Side-chain changes in a minibinder against an HPt domain-containing protein

The target is an HPt domain-containing protein from Pseudomonadota.

Target sequence: MSSDSDGRMPVAAVINLDRLNALRQLDPGGNTAFLKRLVNIFLVSTPEFVKNIETAIQAGDRAELVRAAHSLRSSAANVGAEKLSEICRLLEESGDHLQSDSIVNLLLRLRYEFRSVMNALQQLQGDL

Starting binder: MTKKEMAKEIKKLAKQILKLGKKFVRLDNTDTAKFLKKGAKKFVKSMRKIADNSDDEEELREALRRTKAVHKAFKLNVEDDKPE

This is the structural model for those sequences.
Amino acid sequence: MSSDSDGRMPVAAVINLDRLNALRQLDPGGNTAFLKRLVNIFLVSTPEFVKNIETAIQAGDRAELVRAAHSLRSSAANVGAEKLSEICRLLEESGDHLQSDSIVNLLLRLRYEFRSVMNALQQLQGDL
Amino acid sequence: MTKKEMAKEIKKLAKQILKLGKKFVRLDNTDTAKFLKKGAKKFVKSMRKIADNSDDEEELREALRRTKAVHKAFKLNVEDDKPE
Repeated sequence: MSSDSDGRMPVAAVINLDRLNALRQLDPGGNTAFLKRLVNIFLVSTPEFVKNIETAIQAGDRAELVRAAHSLRSSAANVGAEKLSEICRLLEESGDHLQSDSIVNLLLRLRYEFRSVMNALQQLQGDL
Repeated sequence: MTKKEMAKEIKKLAKQILKLGKKFVRLDNTDTAKFLKKGAKKFVKSMRKIADNSDDEEELREALRRTKAVHKAFKLNVEDDKPE
């Protein structure tokens, strides 16, 4: 078992490829243009959402946390990043205590999963 | 299913896909949501054209398969996992 060869997970372990491939049906004839563009939009737009979540937690700004977490949750769902979307849902539904151990743990999980999703989608994009 | 039944189901699901695409942008005004809505509009136009004009059973069956797949993907994106 390779445990330290790289920090990469297989794309299918991070991205629900069945769901993403269903979205390929939006293109005629097996074309990948729609999927390529969707992935690129995700890669470009979502780092700001993560930054906004981190900033909102630091500032105790629940309204901004909810807004940014909702945006990332939706974007993650759109590309089949189900675990990332679930972490965002938990942040969105979290309580008022933004410095609690629960929120800190969710932020750590968010950072890890977001990096995994970005790496997986960059790999997928190169293979399209 | 008959050809007529397939065409009717395609149009029913296409209407739902269009509604879900609009809902993406209403719930979340991200660039991914806007792009999915645009894709939904183009896809629905294409599927409605097939449903209205085709008498080829295989073409209708493939269009129905594609429409069901898109509808399922869109519905899961909007109606997230069941609460428990």

All structures and binding effects here come from computation, not experiment.

The first variant is F35Q/L36Y in the binder's second helix, where F35 lies against target F34, R37, L38 and I41, and L36 against target F34, L38 and N78. With F35→Q/L36→Y, engagement with the target likely fades sharply. No reliable bound structure emerges. Glutamine may be too polar for this greasy patch, or tyrosine too bulky, or both. The start remains the working design.

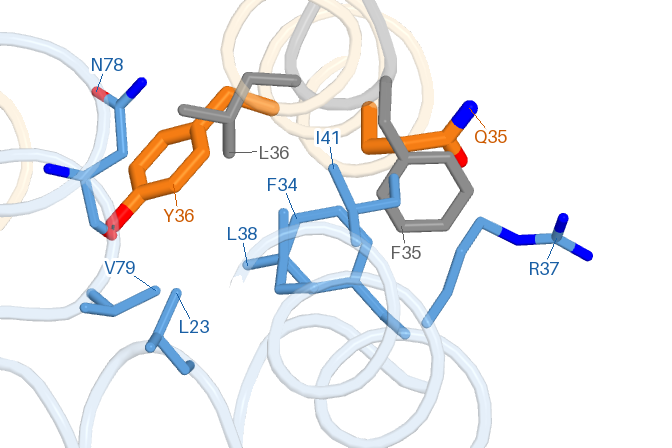
F35→Q/L36→Y near target F34, R37, L38, I41 and N78, with old side chains gray, new ones orange and target residues blue. In every panel, a dashed line is a polar contact in that particular model; some don't hold up in repeat predictions, and the text doesn't count them.

L36→K/R66→Q changes the same leucine and a third-helix arginine that hydrogen bonds to the backbone of target Q25 and D27. Relative to the working design, this is likely very detrimental to binding. K36 keeps target L38 and hydrogen bonds to N78 but leaves F34. Q66 merely rests on target Q25, and binder R65 loses its bond there. Burying a charge and shedding hydrogen bonds could both contribute, and neither mutation is kept.

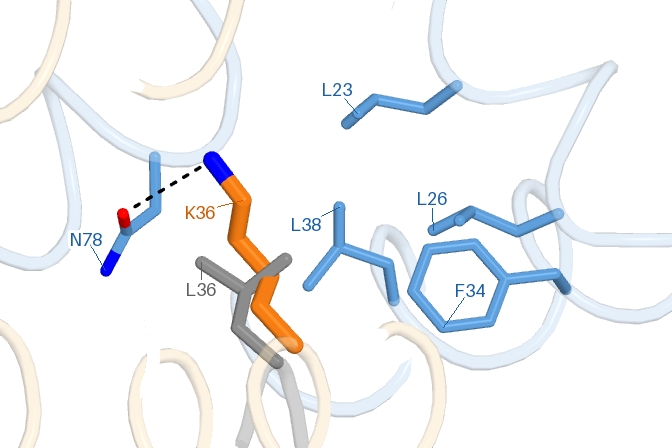
L36→K among target L23, F34, L38 and N78.

In L27→T/D80→E, the first-helix leucine makes a backbone hydrogen bond with target H70, and the third-helix aspartate grazes target R73. The pair is predicted to be affinity-neutral. T27 keeps the backbone bond. E80 gains a salt bridge to target R19 and a backbone bond with R73, but sits near target E82, whose like charge may offset the gain. Binder F74 also slips off target L26. The working design stays.

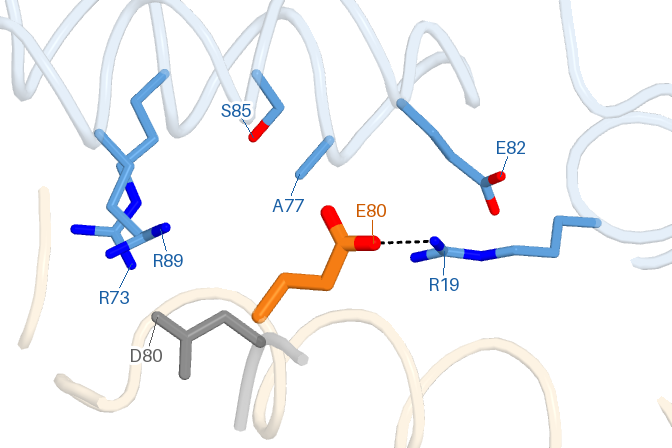
D80→E with target R19, R73 and E82.

D28→A trims a first-helix aspartate that sits against target H70, S71 and S74 and hydrogen bonds to both serines. The modelled interaction gains strength over the working design. Alanine only brushes those residues, so the contacts alone don't explain it. Possibly, stripping water from the carboxylate costs more than its hydrogen bonds repay. A28 is carried forward.

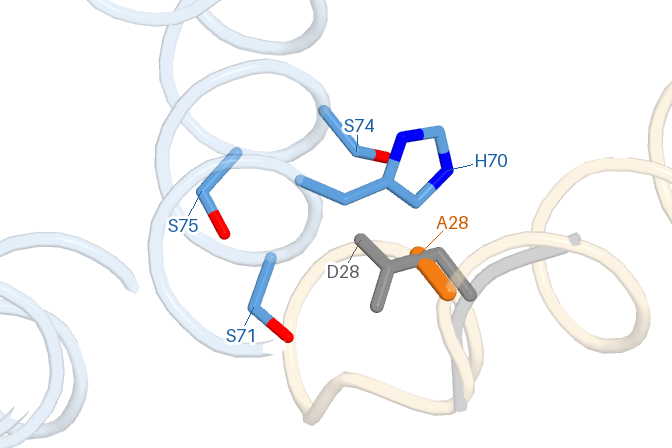
D28→A beside target H70, S71 and S74.

L76→R/E79→T alters two third-helix positions, a leucine resting on target R19 and a glutamate with no lasting contact. Engagement likely remains steady. R76 just skims target N16 and R19, while T79 settles against target R73, perhaps trading one modest contact for another. Neither is adopted.

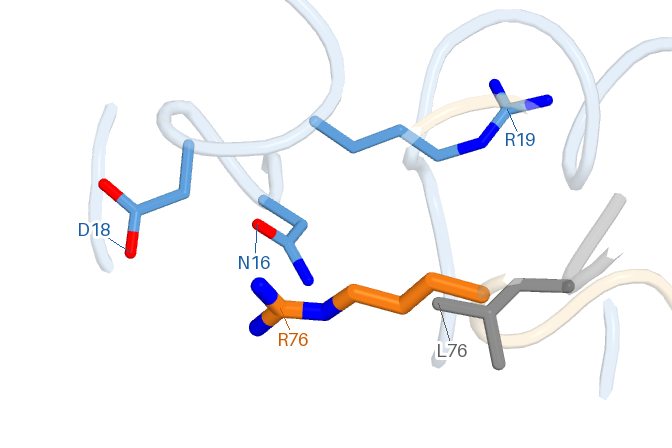
L76→R near target N16, D18 and R19.

A33→E/F43→L lies in the second helix, where A33 grazes target N78 and F43 covers target Q25 and L26. The pair is likely detrimental to binding and is dropped. E33 hydrogen bonds to target S74, but L43 reaches only target L26, and binder N77 leaves target A77. Reduced hydrophobic coverage or a partly buried charge could be responsible.

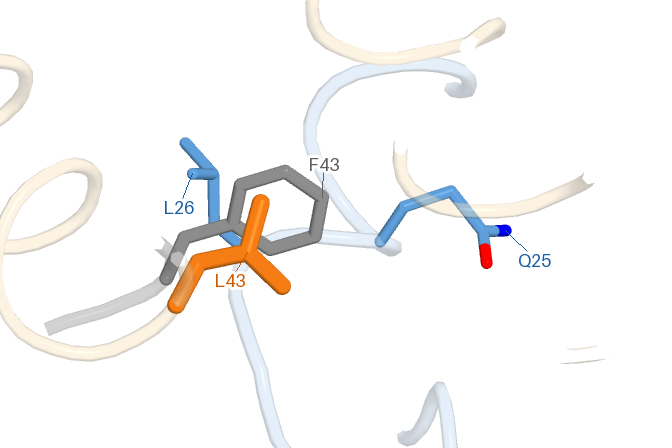
F43→L beside target Q25 and L26.

E58→D/L76→K shortens a third-helix glutamate with no stable partner and again replaces the leucine on target R19. The prediction is affinity-neutral. K76 still leans on target R19, plausibly through its hydrocarbon stem, while binder L36 and N77 lose touch with target L23 and A77, respectively. The working design is unchanged.

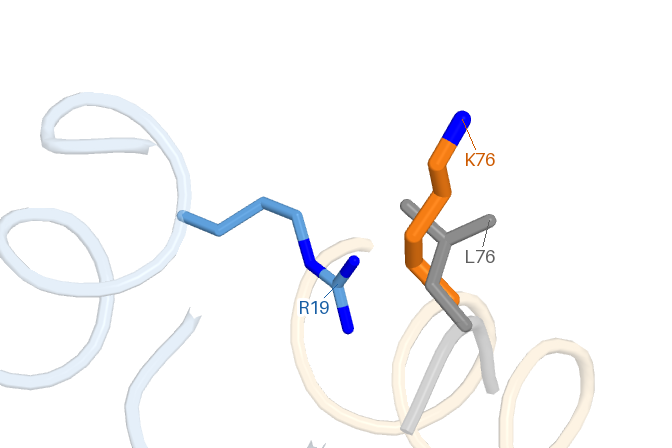
L76→K next to target R19.

V70→L/L76→D enlarges the third-helix valine lying on target Q25 and L26 and swaps the leucine on target R19 for an acid. The interaction is expected to keep its strength. L70 holds the same partners, and D76 hardly reaches target R19, forming no salt bridge. At target Q25, binder A69 gains contact as R65 loses its bond. Position 76 seems to contribute little, and neither mutation is retained.

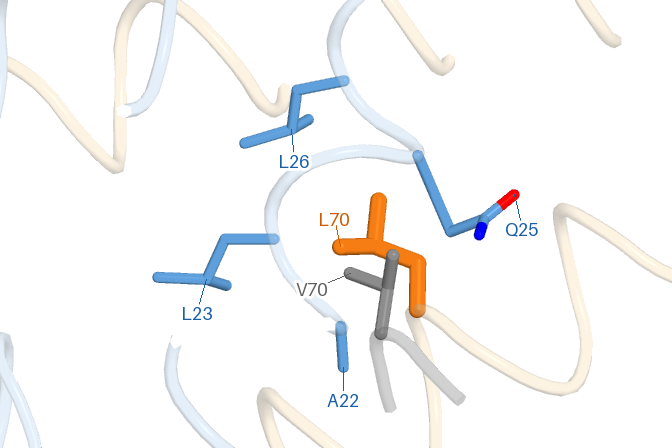
V70→L with target A22, L23, Q25 and L26.

D81→S/E84→V replaces two acids, one ending the third helix and one in the tail, neither in sustained contact with the target. Engagement likely intensifies. S81 makes a backbone hydrogen bond with target H70 and another bond to S74, while V84 lies against target R89, E92 and E93. Binder F24 and D80 pick up target N78 and A77, respectively, though L76 and N77 each shed a contact. Removing negative charge may let the tail approach the target's glutamates. Both mutations join the working design, their separate shares unknown.

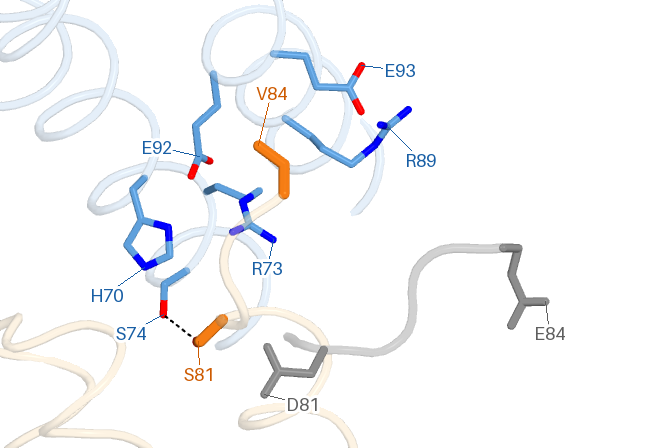
D81→S/E84→V near target H70, S74, R89, E92 and E93, with the old binder overlaid on the new pose.

A40→I enlarges a second-helix alanine that only brushes target L26. This is likely detrimental to binding. Isoleucine does meet target L26, and new contacts appear at target Q25 and R19, but binder F24, T32 and L36 lose their respective contacts with target N78, L38 and L23. The branched side chain probably shifts how the helices seat, so A40 stays.

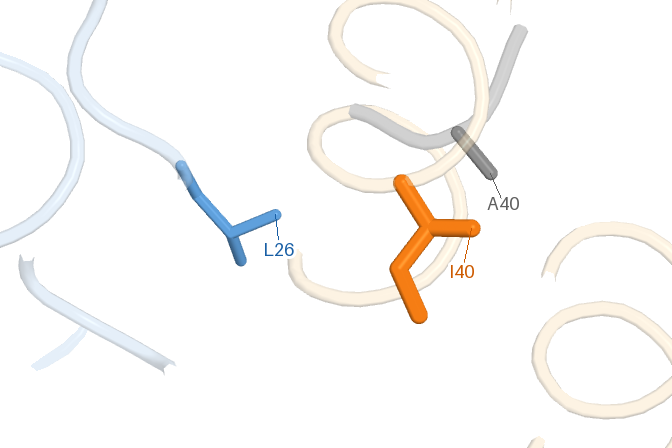
A40→I beside target L26.

K82→R changes a tail lysine that makes a backbone hydrogen bond with target R73. It is computed to be affinity-neutral. Arginine makes the same bond, as one would expect if the side chain matters little, and lysine is retained.

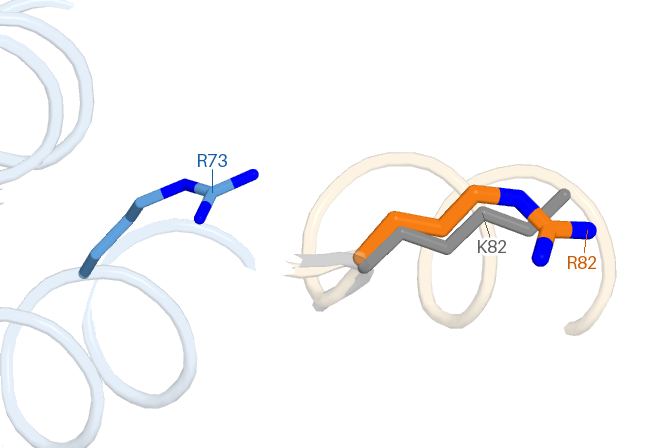
K82→R next to target R73.

In G39→D/N77→F, the second-helix glycine skims target L26 and F34, and the third-helix asparagine hydrogen bonds to target R19. The modelled interaction keeps its strength. D39 touches target F34 but approaches the like-charged D27, and F77 exchanges the hydrogen bond for packing against target L23 and N78. Binder T32, L36 and F74 each give up a contact, so gains and losses may cancel. The pair is set aside.

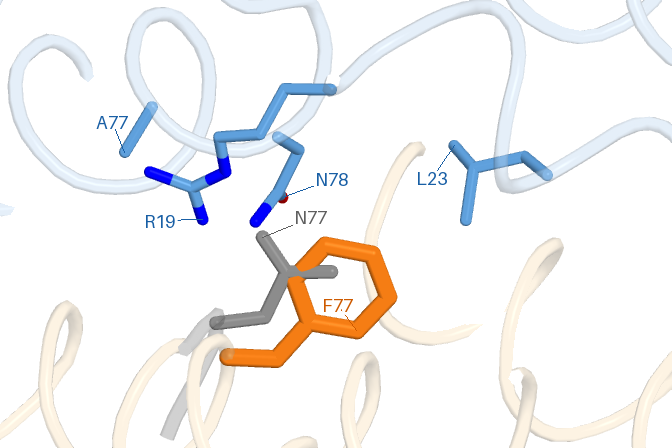
N77→F among target R19, L23, A77 and N78.

L27→S/F35→Y revisits the leucine bonded to target H70 and the phenylalanine on target F34, R37, L38 and I41. Engagement likely holds steady. Both new residues preserve those contacts, with some reshuffling elsewhere. A backbone bond presumably needs no particular side chain at 27, and tyrosine still supplies an aromatic ring at 35. The working design stays.

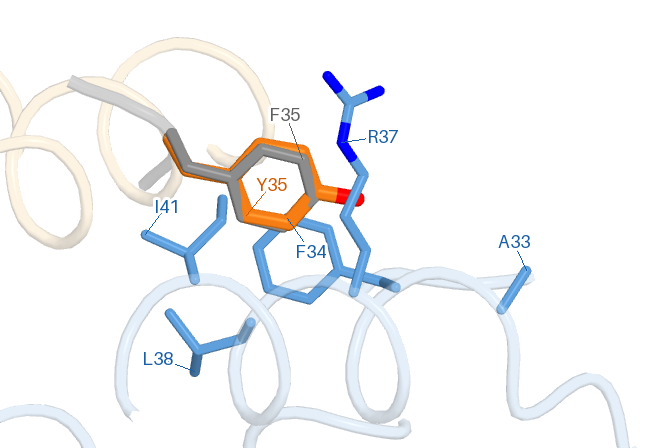
F35→Y against target F34, R37, L38 and I41.

F74→H/V84→A replaces the third-helix ring on target L26 and the tail valine on target R89, E92 and E93. This is likely neutral for binding. H74 has no persistent contact, while A84 leaves target R89 but keeps both glutamates and adds a backbone bond with E92. That bond, and binder L76 returning to target R19, may compensate. Neither mutation is carried forward.

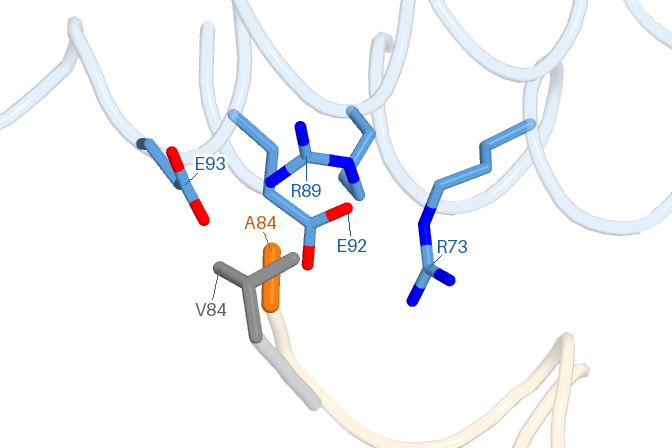
V84→A near target R89, E92 and E93.

R66→K swaps the arginine that rests on target Q25 and bonds to the backbone of Q25 and D27. The predicted effect is affinity-neutral. Lysine keeps only the packing, and binder R65 loses its bond to target Q25. These bonds thus seem dispensable, which points suspicion at L36→K in the earlier pair without proving it. R66 remains.

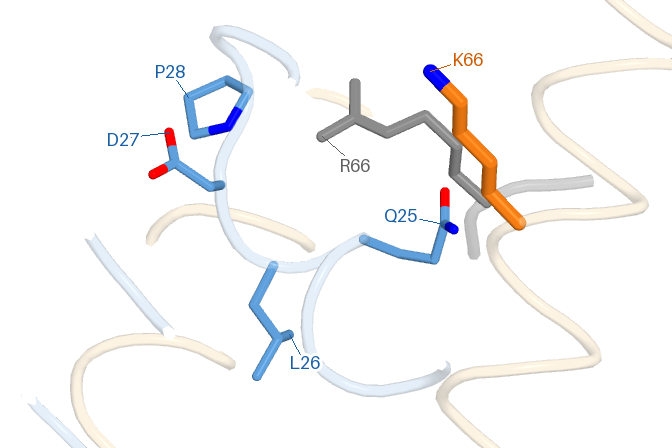
R66→K beside target Q25, L26, D27 and P28.

D31→H changes a second-helix aspartate in glancing contact with target I41 and S45. The interaction is expected to stay about as strong. Histidine touches them just as lightly, suggesting a peripheral position, and is not adopted.

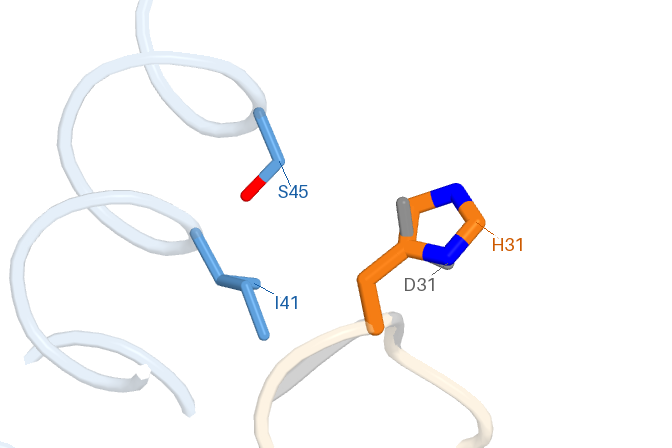
D31→H near target I41 and S45.

A69→I/D80→E sits in the third helix. A69 grazes target Q25, while D80 now has a salt bridge to target R19, a backbone bond with R73 and contact with A77. Engagement likely intensifies, and both mutations are kept. I69 packs against target A22 and Q25, and E80 repeats the aspartate's contacts. The added packing is a plausible reason, though neither mutation is tested alone.

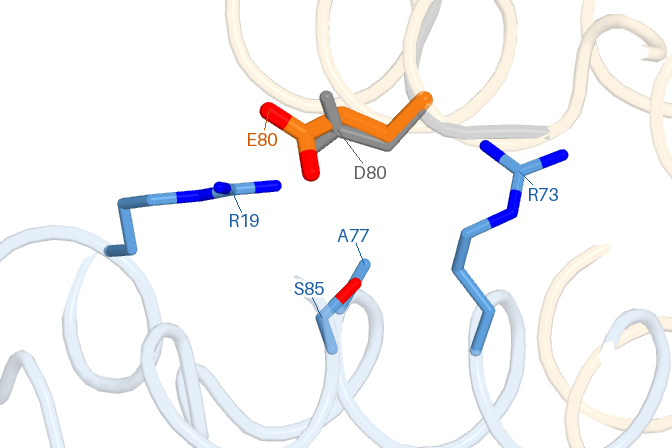
D80→E with target R19, R73 and A77.

The best design overall carries D28→A/A69→I/D80→E/D81→S/E84→V. It is predicted to bind far better than the start, with a confidently modelled interface.

Final binder: MTKKEMAKEIKKLAKQILKLGKKFVRLANTDTAKFLKKGAKKFVKSMRKIADNSDDEEELREALRRTKIVHKAFKLNVEESKPV

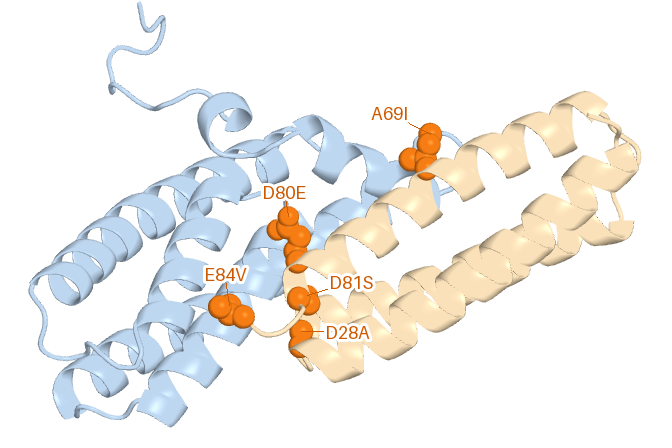
The final complex, with the target pale blue, the binder pale orange and side chains that differ from the start as orange spheres.

The predictions favor an interface built on binder T32, F35 and L36, covering the patch around target F34, L38, I41 and F42, with T32 hydrogen bonding to target N78. That suggests an aromatic ring at 35 and leucine at 36. Around target A22, Q25 and L26, they favor hydrophobic binder residues, namely F43, I69 and valine or leucine at 70. Binder 28 and 40 fare better as alanine than as the alternatives tried. Toward the tail, the favored combination is an acid at 80 facing target R19, serine at 81 bonding to target S74, and a small uncharged residue at 84 beside target E92 and E93. Binder 27, 31, 76 and 82 appear tolerant.

The predictions argue against aspartate at binder 28, extra bulk at 40 and keeping acids at both 81 and 84. They also disfavor F35→Q, tyrosine or lysine at 36, and A33→E/F43→L, though that evidence comes only from paired mutations.